Side-chain changes in a minibinder against a bacterial methyltransferase

The site on bacterial methylated-DNA--[protein]-cysteine S-methyltransferase poses a mixed chemical problem: aromatic rings lie among charged side chains, amides and backbone groups, and covering a polar group takes away the water around it. The binder is a helical protein of 81 residues. All structures and outcomes here are computed, and none rests on a binding measurement.

Target sequence: MNLDFEEIFINLEFLTILVIYDRKKELIERVKILNKEVEEETSNSFVKEIVIDVFYGRKELDLKMLNLSYLTDFQRKVLIKTKNIPRGKVSTYKKLSEKVGVREGARAVGNVMKFNPFPILIPCHRVIKSNREIGEYGGGKTLKRKLLIFEGVGFENKWKVLNEYVV

Starting binder: MKEHRKEFAEIILEKALELRENGATLDEVLKAIDEKFFELAEENGVDPDDGFEFMNEIRYYIYLIFENGLEAVEDLRRHFA

Predicted complex (target, then binder):
């Protein structure tokens, strides 16, 4: 069954994303970071406006807009806590694992971040290593650094966040 | 990963259907197929980072099997054909 998915391409300041929207359920199904600009057909879709405002920090994401139903209970818990990391701040895989109360610790949280179906909207780029190095990112380490700097996060060196931004 | 999509999808589907038939909840099945993907990736020399889109897609179809029944099995197979 081919679902009633709408593909919404959004060229943002320094990245392009594809938002896959289920029109029947009225939910964002997933977000994909694209590594090249695309020629987008201009649309004033309500979803596109919200995604842009979330990227620029003008609005907070309403989790009810996301289809979380195909995620495990653990994945949902981790992603929800990740959303709570403020723009302009970072947290660590270890601190996040402590907040969700899992004994498996930072590795399990790292796997959730790696397979986050809602990058940008759920800000997995705000989760870094305990040594304050930013680590890997699905859209690439350079993009992760750009996102953090864009959000106002300060760096000690190319890959290491200043301690005062860690919450 | 592109060359493994159909084979991995069939293996994961078979595991999901077996677990579902044996009374596993959706959460239990989703957890098991994530683990199965990492096993398949390691066995086949696939970087797991290349499989995140595949796993998001297959989780969605497994969810549909729980919601709509076995009708969605054909949809999964068609998608990954």
């Amino acid at each position: 069954m081919n679902l009633d998915f709408e593909e919404i391409f959004i060229n943002l300041e320094f990245l392009t994303i594809l938002v896959i929207y289920d029109r029947k359920k009225e939910l964002i199904e997933r977000v994909k970071i694209l590594n090249k600009e695309v020629e987008e057909e201009t649309s004033n879709s309500f979803v596109k406006e919200i995604v842009i405002d979330v990227f620029y920090g003008r609005k907070e994401l309403d989790l009810k807009m996301l289809n979380l139903s195909y995620l495990t209970d653990f994945q949902r818990k981790v992603l929800i806590k990740t959303k709570n990391i403020p723009r302009g701040k970072v947290s660590t895989y270890k601190k996040l694992s402590e907040k969700v109360g899992v004994r498996e610790g930072a590795r399990a949280v790292g796997n959730v971040m790696k397979f986050n179906p809602f990058p940008i909207l759920i800000p997995c780029h705000r989760v870094i290593k305990s040594n304050r190095e930013i680590g890997e990112y699905g859209g690439g380490k350079t993009l992760k650094r750009k996102l953090l700097i864009f959000e106002g996060v300060g760096f000690e060196n190319k890959w290491k966040v200043l301690n005062e931004y860690v919450v | 990963m592109k060359e493994h999509r159909k084979e991995f999808a069939e293996i994961i589907l078979e595991k999901a259907l077996e677990l579902r038939e044996n009374g596993a909840t959706l959460d239990e099945v989703l957890k098991a197929i994530d683990e199965k993907f990492f096993e398949l990736a390691e066995e086949n020399g696939v970087d797991p980072d290349d499989g995140f889109e595949f796993m998001n897609e297959i989780r969605y179809y497994i969810y549909l099997i729980f919601e709509n029944g076995l009708e969605a099995v054909e949809d999964l197979r068609r998608h990954f054909a």

Every change is in the binder. Each mutant is compared with the baseline, the best design up to that point.

1. Phe52 to Val, Glu53 to Val and Leu64 to Ile, all in helix 3, weaken predicted binding. In the baseline, Phe52 lies against target Phe115, Glu53 pairs with target Lys32, and Leu64 grazes target Lys25. The mutant cannot be placed reliably, so lost aromatic and ionic contacts are only a possible cause.

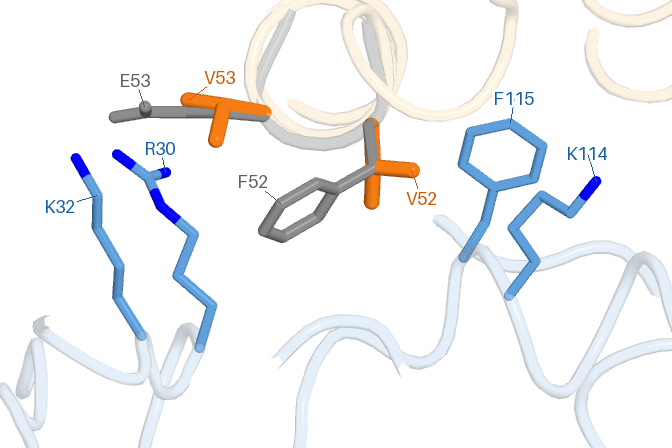
Phe52 to Val and Glu53 to Val, overlaid on the baseline pose near target Lys32 and Phe115, with old side chains gray, new ones orange and target residues blue. In every panel, a dashed line is a polar contact in that particular model; the text counts only contacts that most of the models share.

2. Asp34 to Gln (helix 2) with Arg59 to Gln (helix 3) is predicted to stabilize the complex greatly. Position 34 keeps its hydrogen bond to target Gln75. Whereas Arg59 rests against target Tyr70, Gln59 hydrogen-bonds to that residue's backbone and to target Gln75. Neutral amides, which both donate and accept, may suit this polar patch. Both changes enter the baseline.

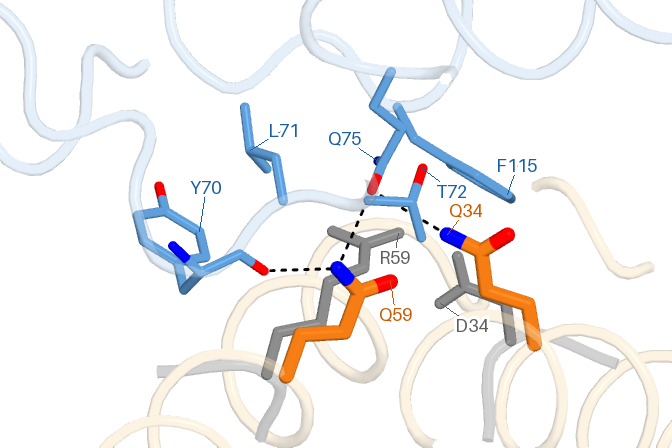
Arg59 to Gln and Asp34 to Gln beside target Tyr70 and Gln75.

3. With Leu30 to Ile (helix 2) and Pro48 to Glu (helix 3), predicted binding is much weaker. Leu30 sits against target Leu71 and Thr72, while Pro48 only brushes target Phe115. No dependable pose emerges; altered branching or the loss of proline's rigidity could be responsible.

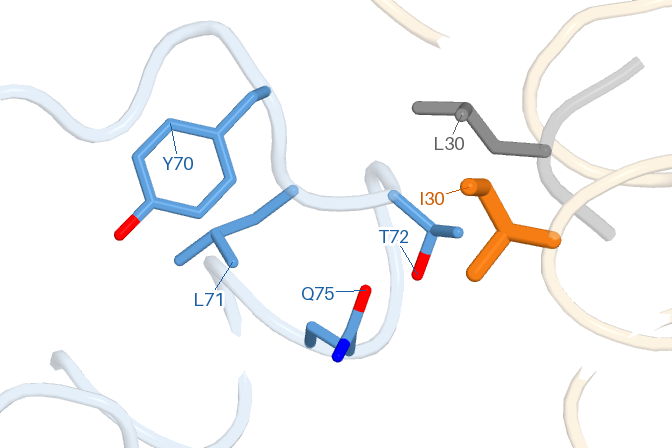
Leu30 to Ile near target Leu71 and Thr72.

4. The mutant carrying Asp27 to Ser (helix 2) and Gln59 to Arg is far less likely to bind, by the model. Asp27 bonds to the backbone of target Asp73 despite their like charges. The new arrangement is uncertain, but arginine presumably gives up the bonds from Gln59 to target Tyr70 and Gln75.

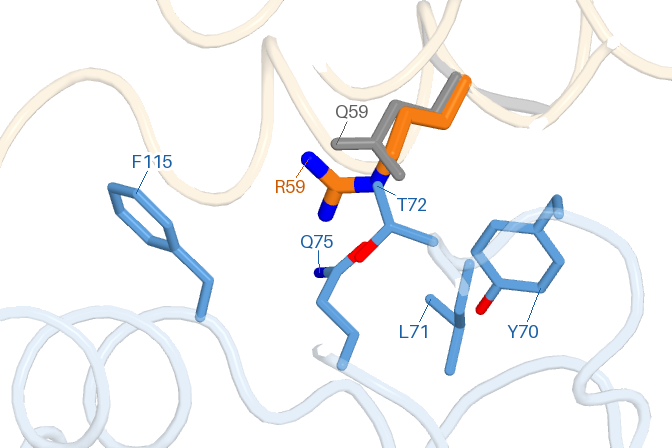
Gln59 to Arg, overlaid on the baseline pose near target Tyr70 and Gln75.

5. Phe38 to Trp (helix 2) with Asp49 to Ile (helix 3) is predicted to destabilize the complex severely. Phe38 meets target Phe115, and Asp49 forms a salt bridge with target Lys114. Isoleucine cannot supply that charge and tryptophan may be too bulky, though there is no trustworthy pose to consult.

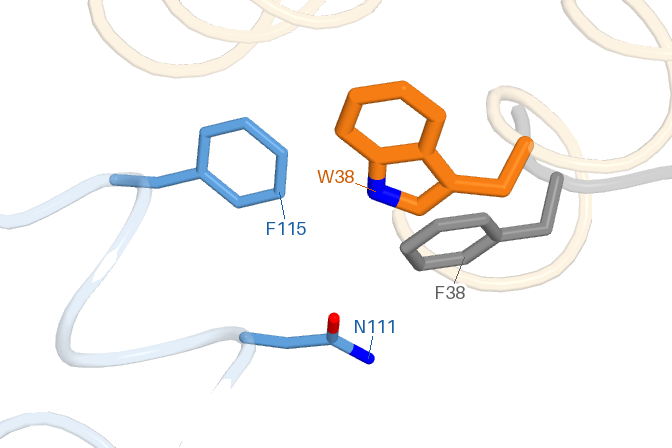
Phe38 to Trp beside target Asn111 and Phe115.

6. Asp27 to Asn, Glu57 to Asp (helix 3) and Ala72 to Gly (helix 4) strengthen predicted binding. Asn27 keeps the backbone bond to target Asp73 and replaces a like-charge encounter with a hydrogen bond. Asp57 forms a salt bridge with target Arg30, which Glu57 scarcely contacts. Either could explain the gain, whereas binder position 72 has no lasting target contact. All three are carried forward.

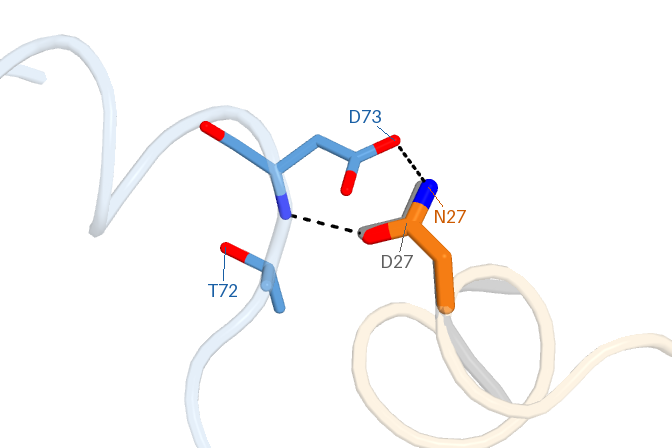
Asp27 to Asn beside target Thr72 and Asp73.

7. Leu30 to Phe with Tyr60 to Trp (helix 3) makes binding far less likely, by the model. Leu30 fits against target Leu71 and Thr72, and Tyr60 against target Phe5, Glu29 and Tyr70. The larger side chains may crowd these surfaces, but their placement is unresolved.

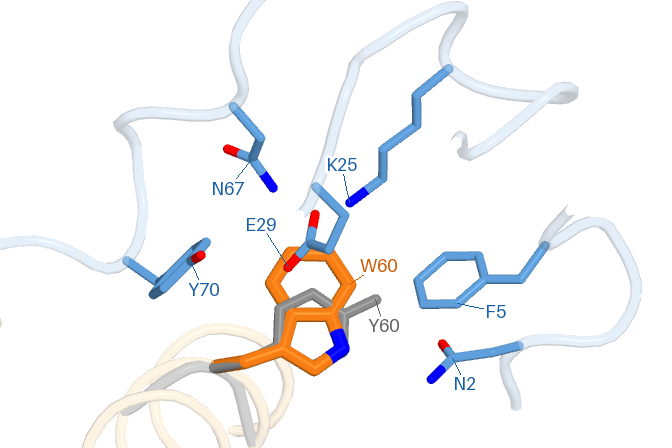
Tyr60 to Trp, overlaid on the baseline pose near target Phe5, Glu29 and Tyr70.

8. After Gln34 to Asp and Asn56 to Ile (helix 3), predicted binding is much weaker. Position 34 loses its bond to target Gln75. Asn56 bonds to the backbone of target Phe115 and touches target Arg30 and Pro117, whereas the nonpolar Ile56 only skims this area. The binder shifts: Asn27 leaves target Asp73, and new contacts from Asp49 to target Arg107 and Asn111 apparently fail to compensate.

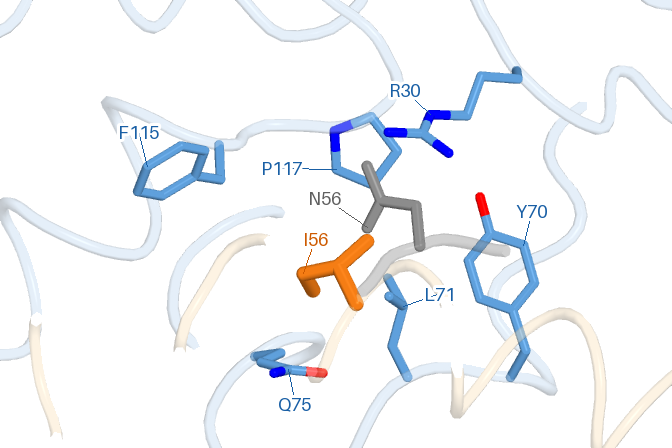
Asn56 to Ile among target Arg30, Phe115 and Pro117.

9. Lys31 to Glu (helix 2) with His79 to Tyr (helix 4) is predicted to stabilize the complex. Position 31 leans on target Thr72 before and after, and neither residue at position 79 engages the target steadily, so the contacts do not explain the gain. Both changes join the baseline.

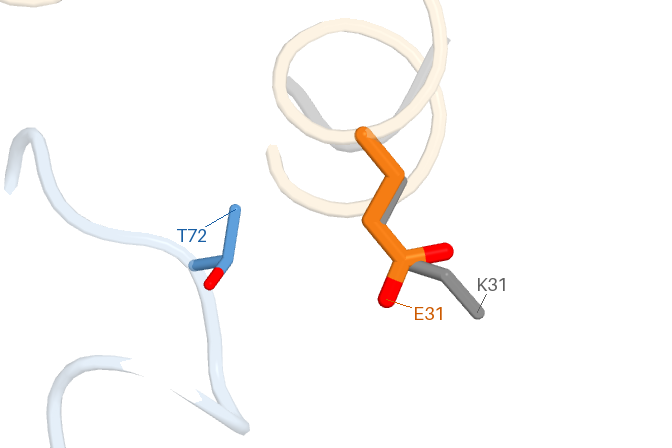
Lys31 to Glu beside target Thr72.

10. Glu53 to Tyr and Tyr60 to Ile give a mutant that is less likely to bind, by the model. Unlike the loosely engaged Glu53, Tyr53 lies along target Lys32 and bonds to the backbone of target Ile33. Ile60 retains target Tyr70 but trades target Phe5 for Met1. The lost aromatic contact may outweigh the additions.

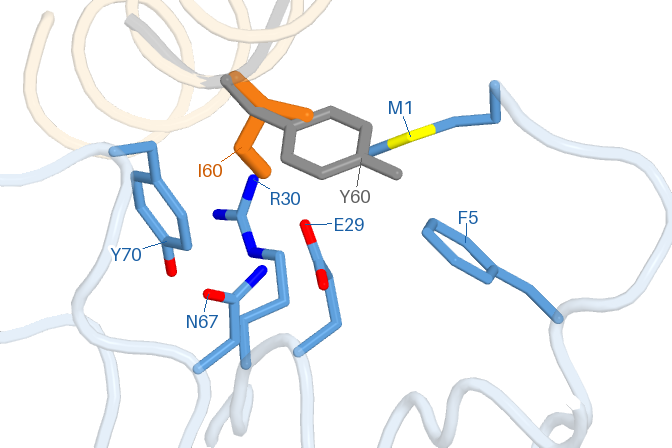
Tyr60 to Ile among target Met1, Phe5 and Tyr70.

11. For Phe52 to Trp with Gln59 to Ile, predicted binding is far weaker. Isoleucine cannot reproduce the side-chain bonds of Gln59 to target Tyr70 and Gln75, and tryptophan may overfill the space beside target Phe115. Without a credible pose, the cause remains an inference.

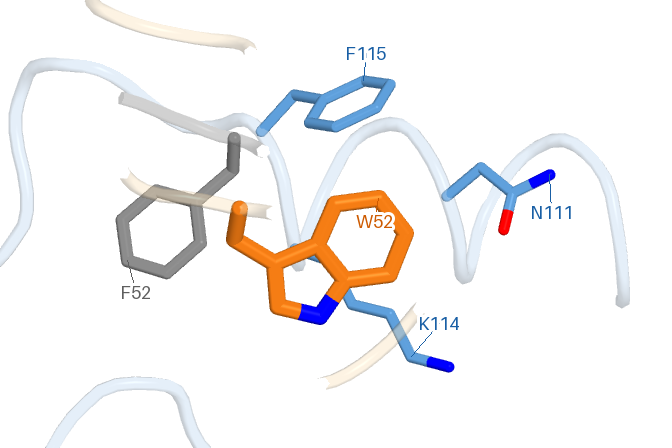
Phe52 to Trp near target Lys114 and Phe115.

12. Glu31 to Lys and Gln59 to Leu are predicted to destabilize the complex greatly. Position 31 loosens from target Thr72, and Leu59 merely grazes target Tyr70 and Gln75. Leucine is close to glutamine in size, which suggests that the missing hydrogen bonds matter. The decline comes despite new contacts elsewhere, including a salt bridge from Glu53 to target Arg30.

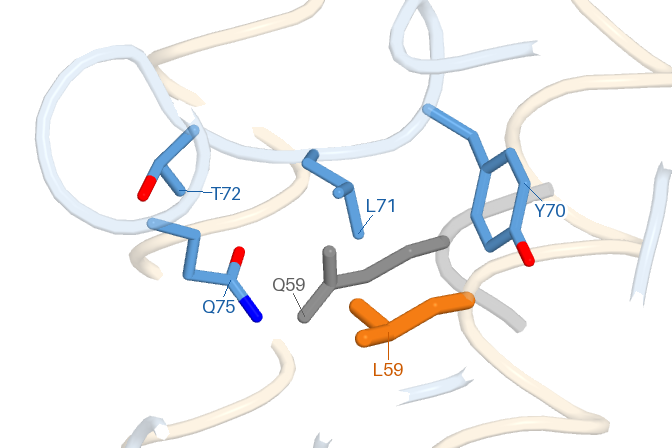
Gln59 to Leu beside target Tyr70 and Gln75.

13. Combining Gln34 to Tyr with Asp49 to Glu weakens predicted binding. Glu49 preserves the salt bridge to target Lys114, and Phe38 gains contact with target Asn111. Tyr34 rests against target Gln75 and Phe115 but lacks glutamine's hydrogen bond, which may be worth more than the added packing.

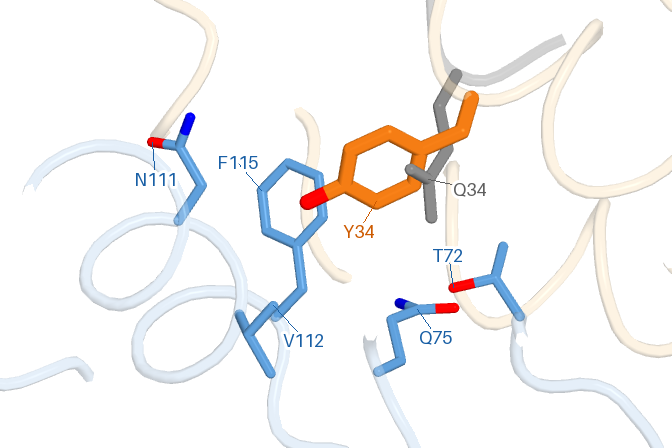
Gln34 to Tyr near target Gln75 and Phe115.

14. With Glu31 to Leu and Gln59 to Glu, the model finds binding far less likely. No reliable pose shows what becomes of the contact between position 31 and target Thr72. Glu59 keeps glutamine's shape but is charged and cannot donate a hydrogen bond, a plausible mismatch with target Gln75 and the Tyr70 backbone.

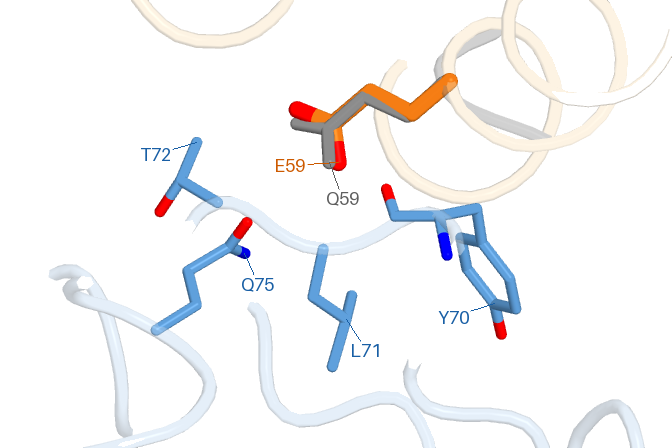
Gln59 to Glu, overlaid on the baseline pose near target Tyr70 and Gln75.

15. Leu26 to Asn (helix 2), Glu31 to Arg and Asn56 to Asp are predicted to destabilize the complex severely. In the baseline, Leu26 brushes target Ser69, Glu31 meets target Thr72, and Asn56 bonds to the backbone of target Phe115. Aspartate probably cannot keep that bond, although the mutant's placement is uncertain.

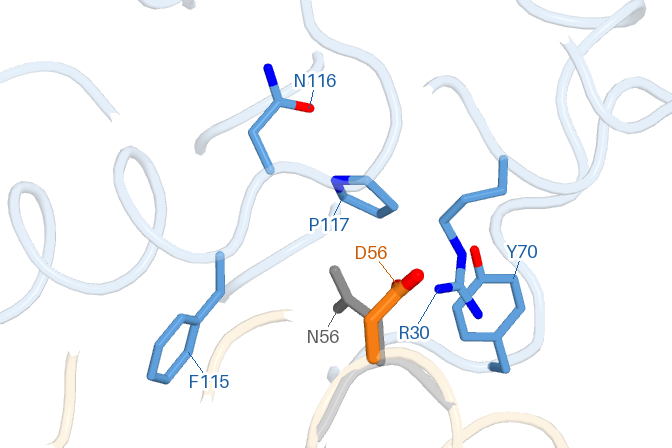
Asn56 to Asp, overlaid on the baseline pose near target Arg30, Phe115 and Pro117.

16. Gln34 to Asn and Phe38 to Asn leave predicted binding much weaker. The shorter Asn34 makes no bond to target Gln75, and Asn38 gives up the contact with target Phe115. Perhaps as a result, the binder moves: Asn27 exchanges target Asp73 for Arg76, Leu30 leaves target Leu71, and Glu31 approaches the like charge of target Asp73.

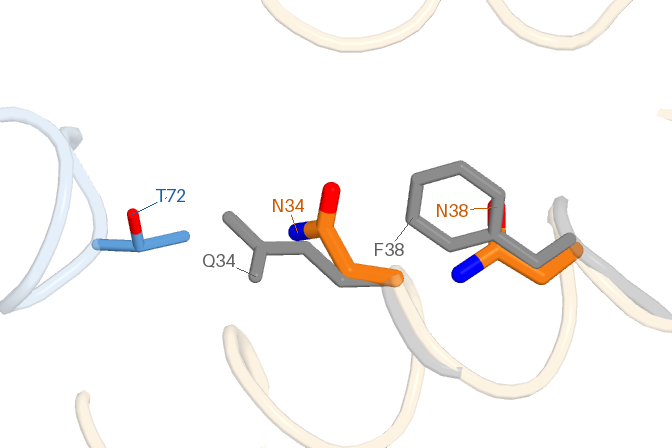
Gln34 to Asn and Phe38 to Asn near target Thr72, with the baseline binder overlaid on the mutant's pose.

The best design overall is mutant 9, which also carries the changes of mutants 2 and 6. Its predicted binding is far stronger than that of the starting binder, and its interface is modelled with confidence.

Final binder: MKEHRKEFAEIILEKALELRENGATLNEVLEAIQEKFFELAEENGVDPDDGFEFMNDIQYYIYLIFENGLEGVEDLRRYFA

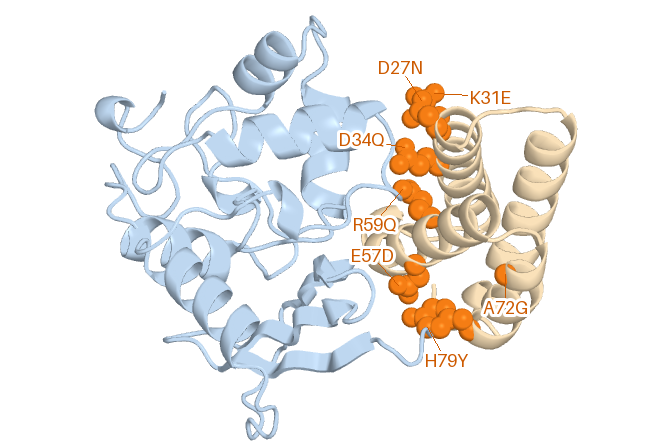
The whole final complex, with the target pale blue, the binder pale orange and side chains that differ from the start as orange spheres.

For this target, the predictions favor neutral amides at the polar contacts of helices 2 and 3. Binder Gln34 and Gln59 share target Gln75, while Gln59, Asn56 and Asn27 bond to the target backbone at Tyr70, Phe115 and Asp73, respectively. Around them, the favored design sets Phe38 and Phe52 against target Phe115, Leu30 against target Tyr70 to Thr72, and Tyr60 against target Phe5 and Tyr70. Binder Tyr63, never varied, also meets target Tyr70 and bonds to target Lys25. Acidic side chains at binder positions 49 and 57 pair with target Lys114 and Arg30.

The predictions disfavor charged or aliphatic replacements at binder positions 56 and 59, shorter or aromatic ones at 34, bulkier rings at 30, 38, 52 and 60, and loss of the ring at 38, 52 or 60. Because every mutant combines changes, each of these preferences is inferred rather than isolated.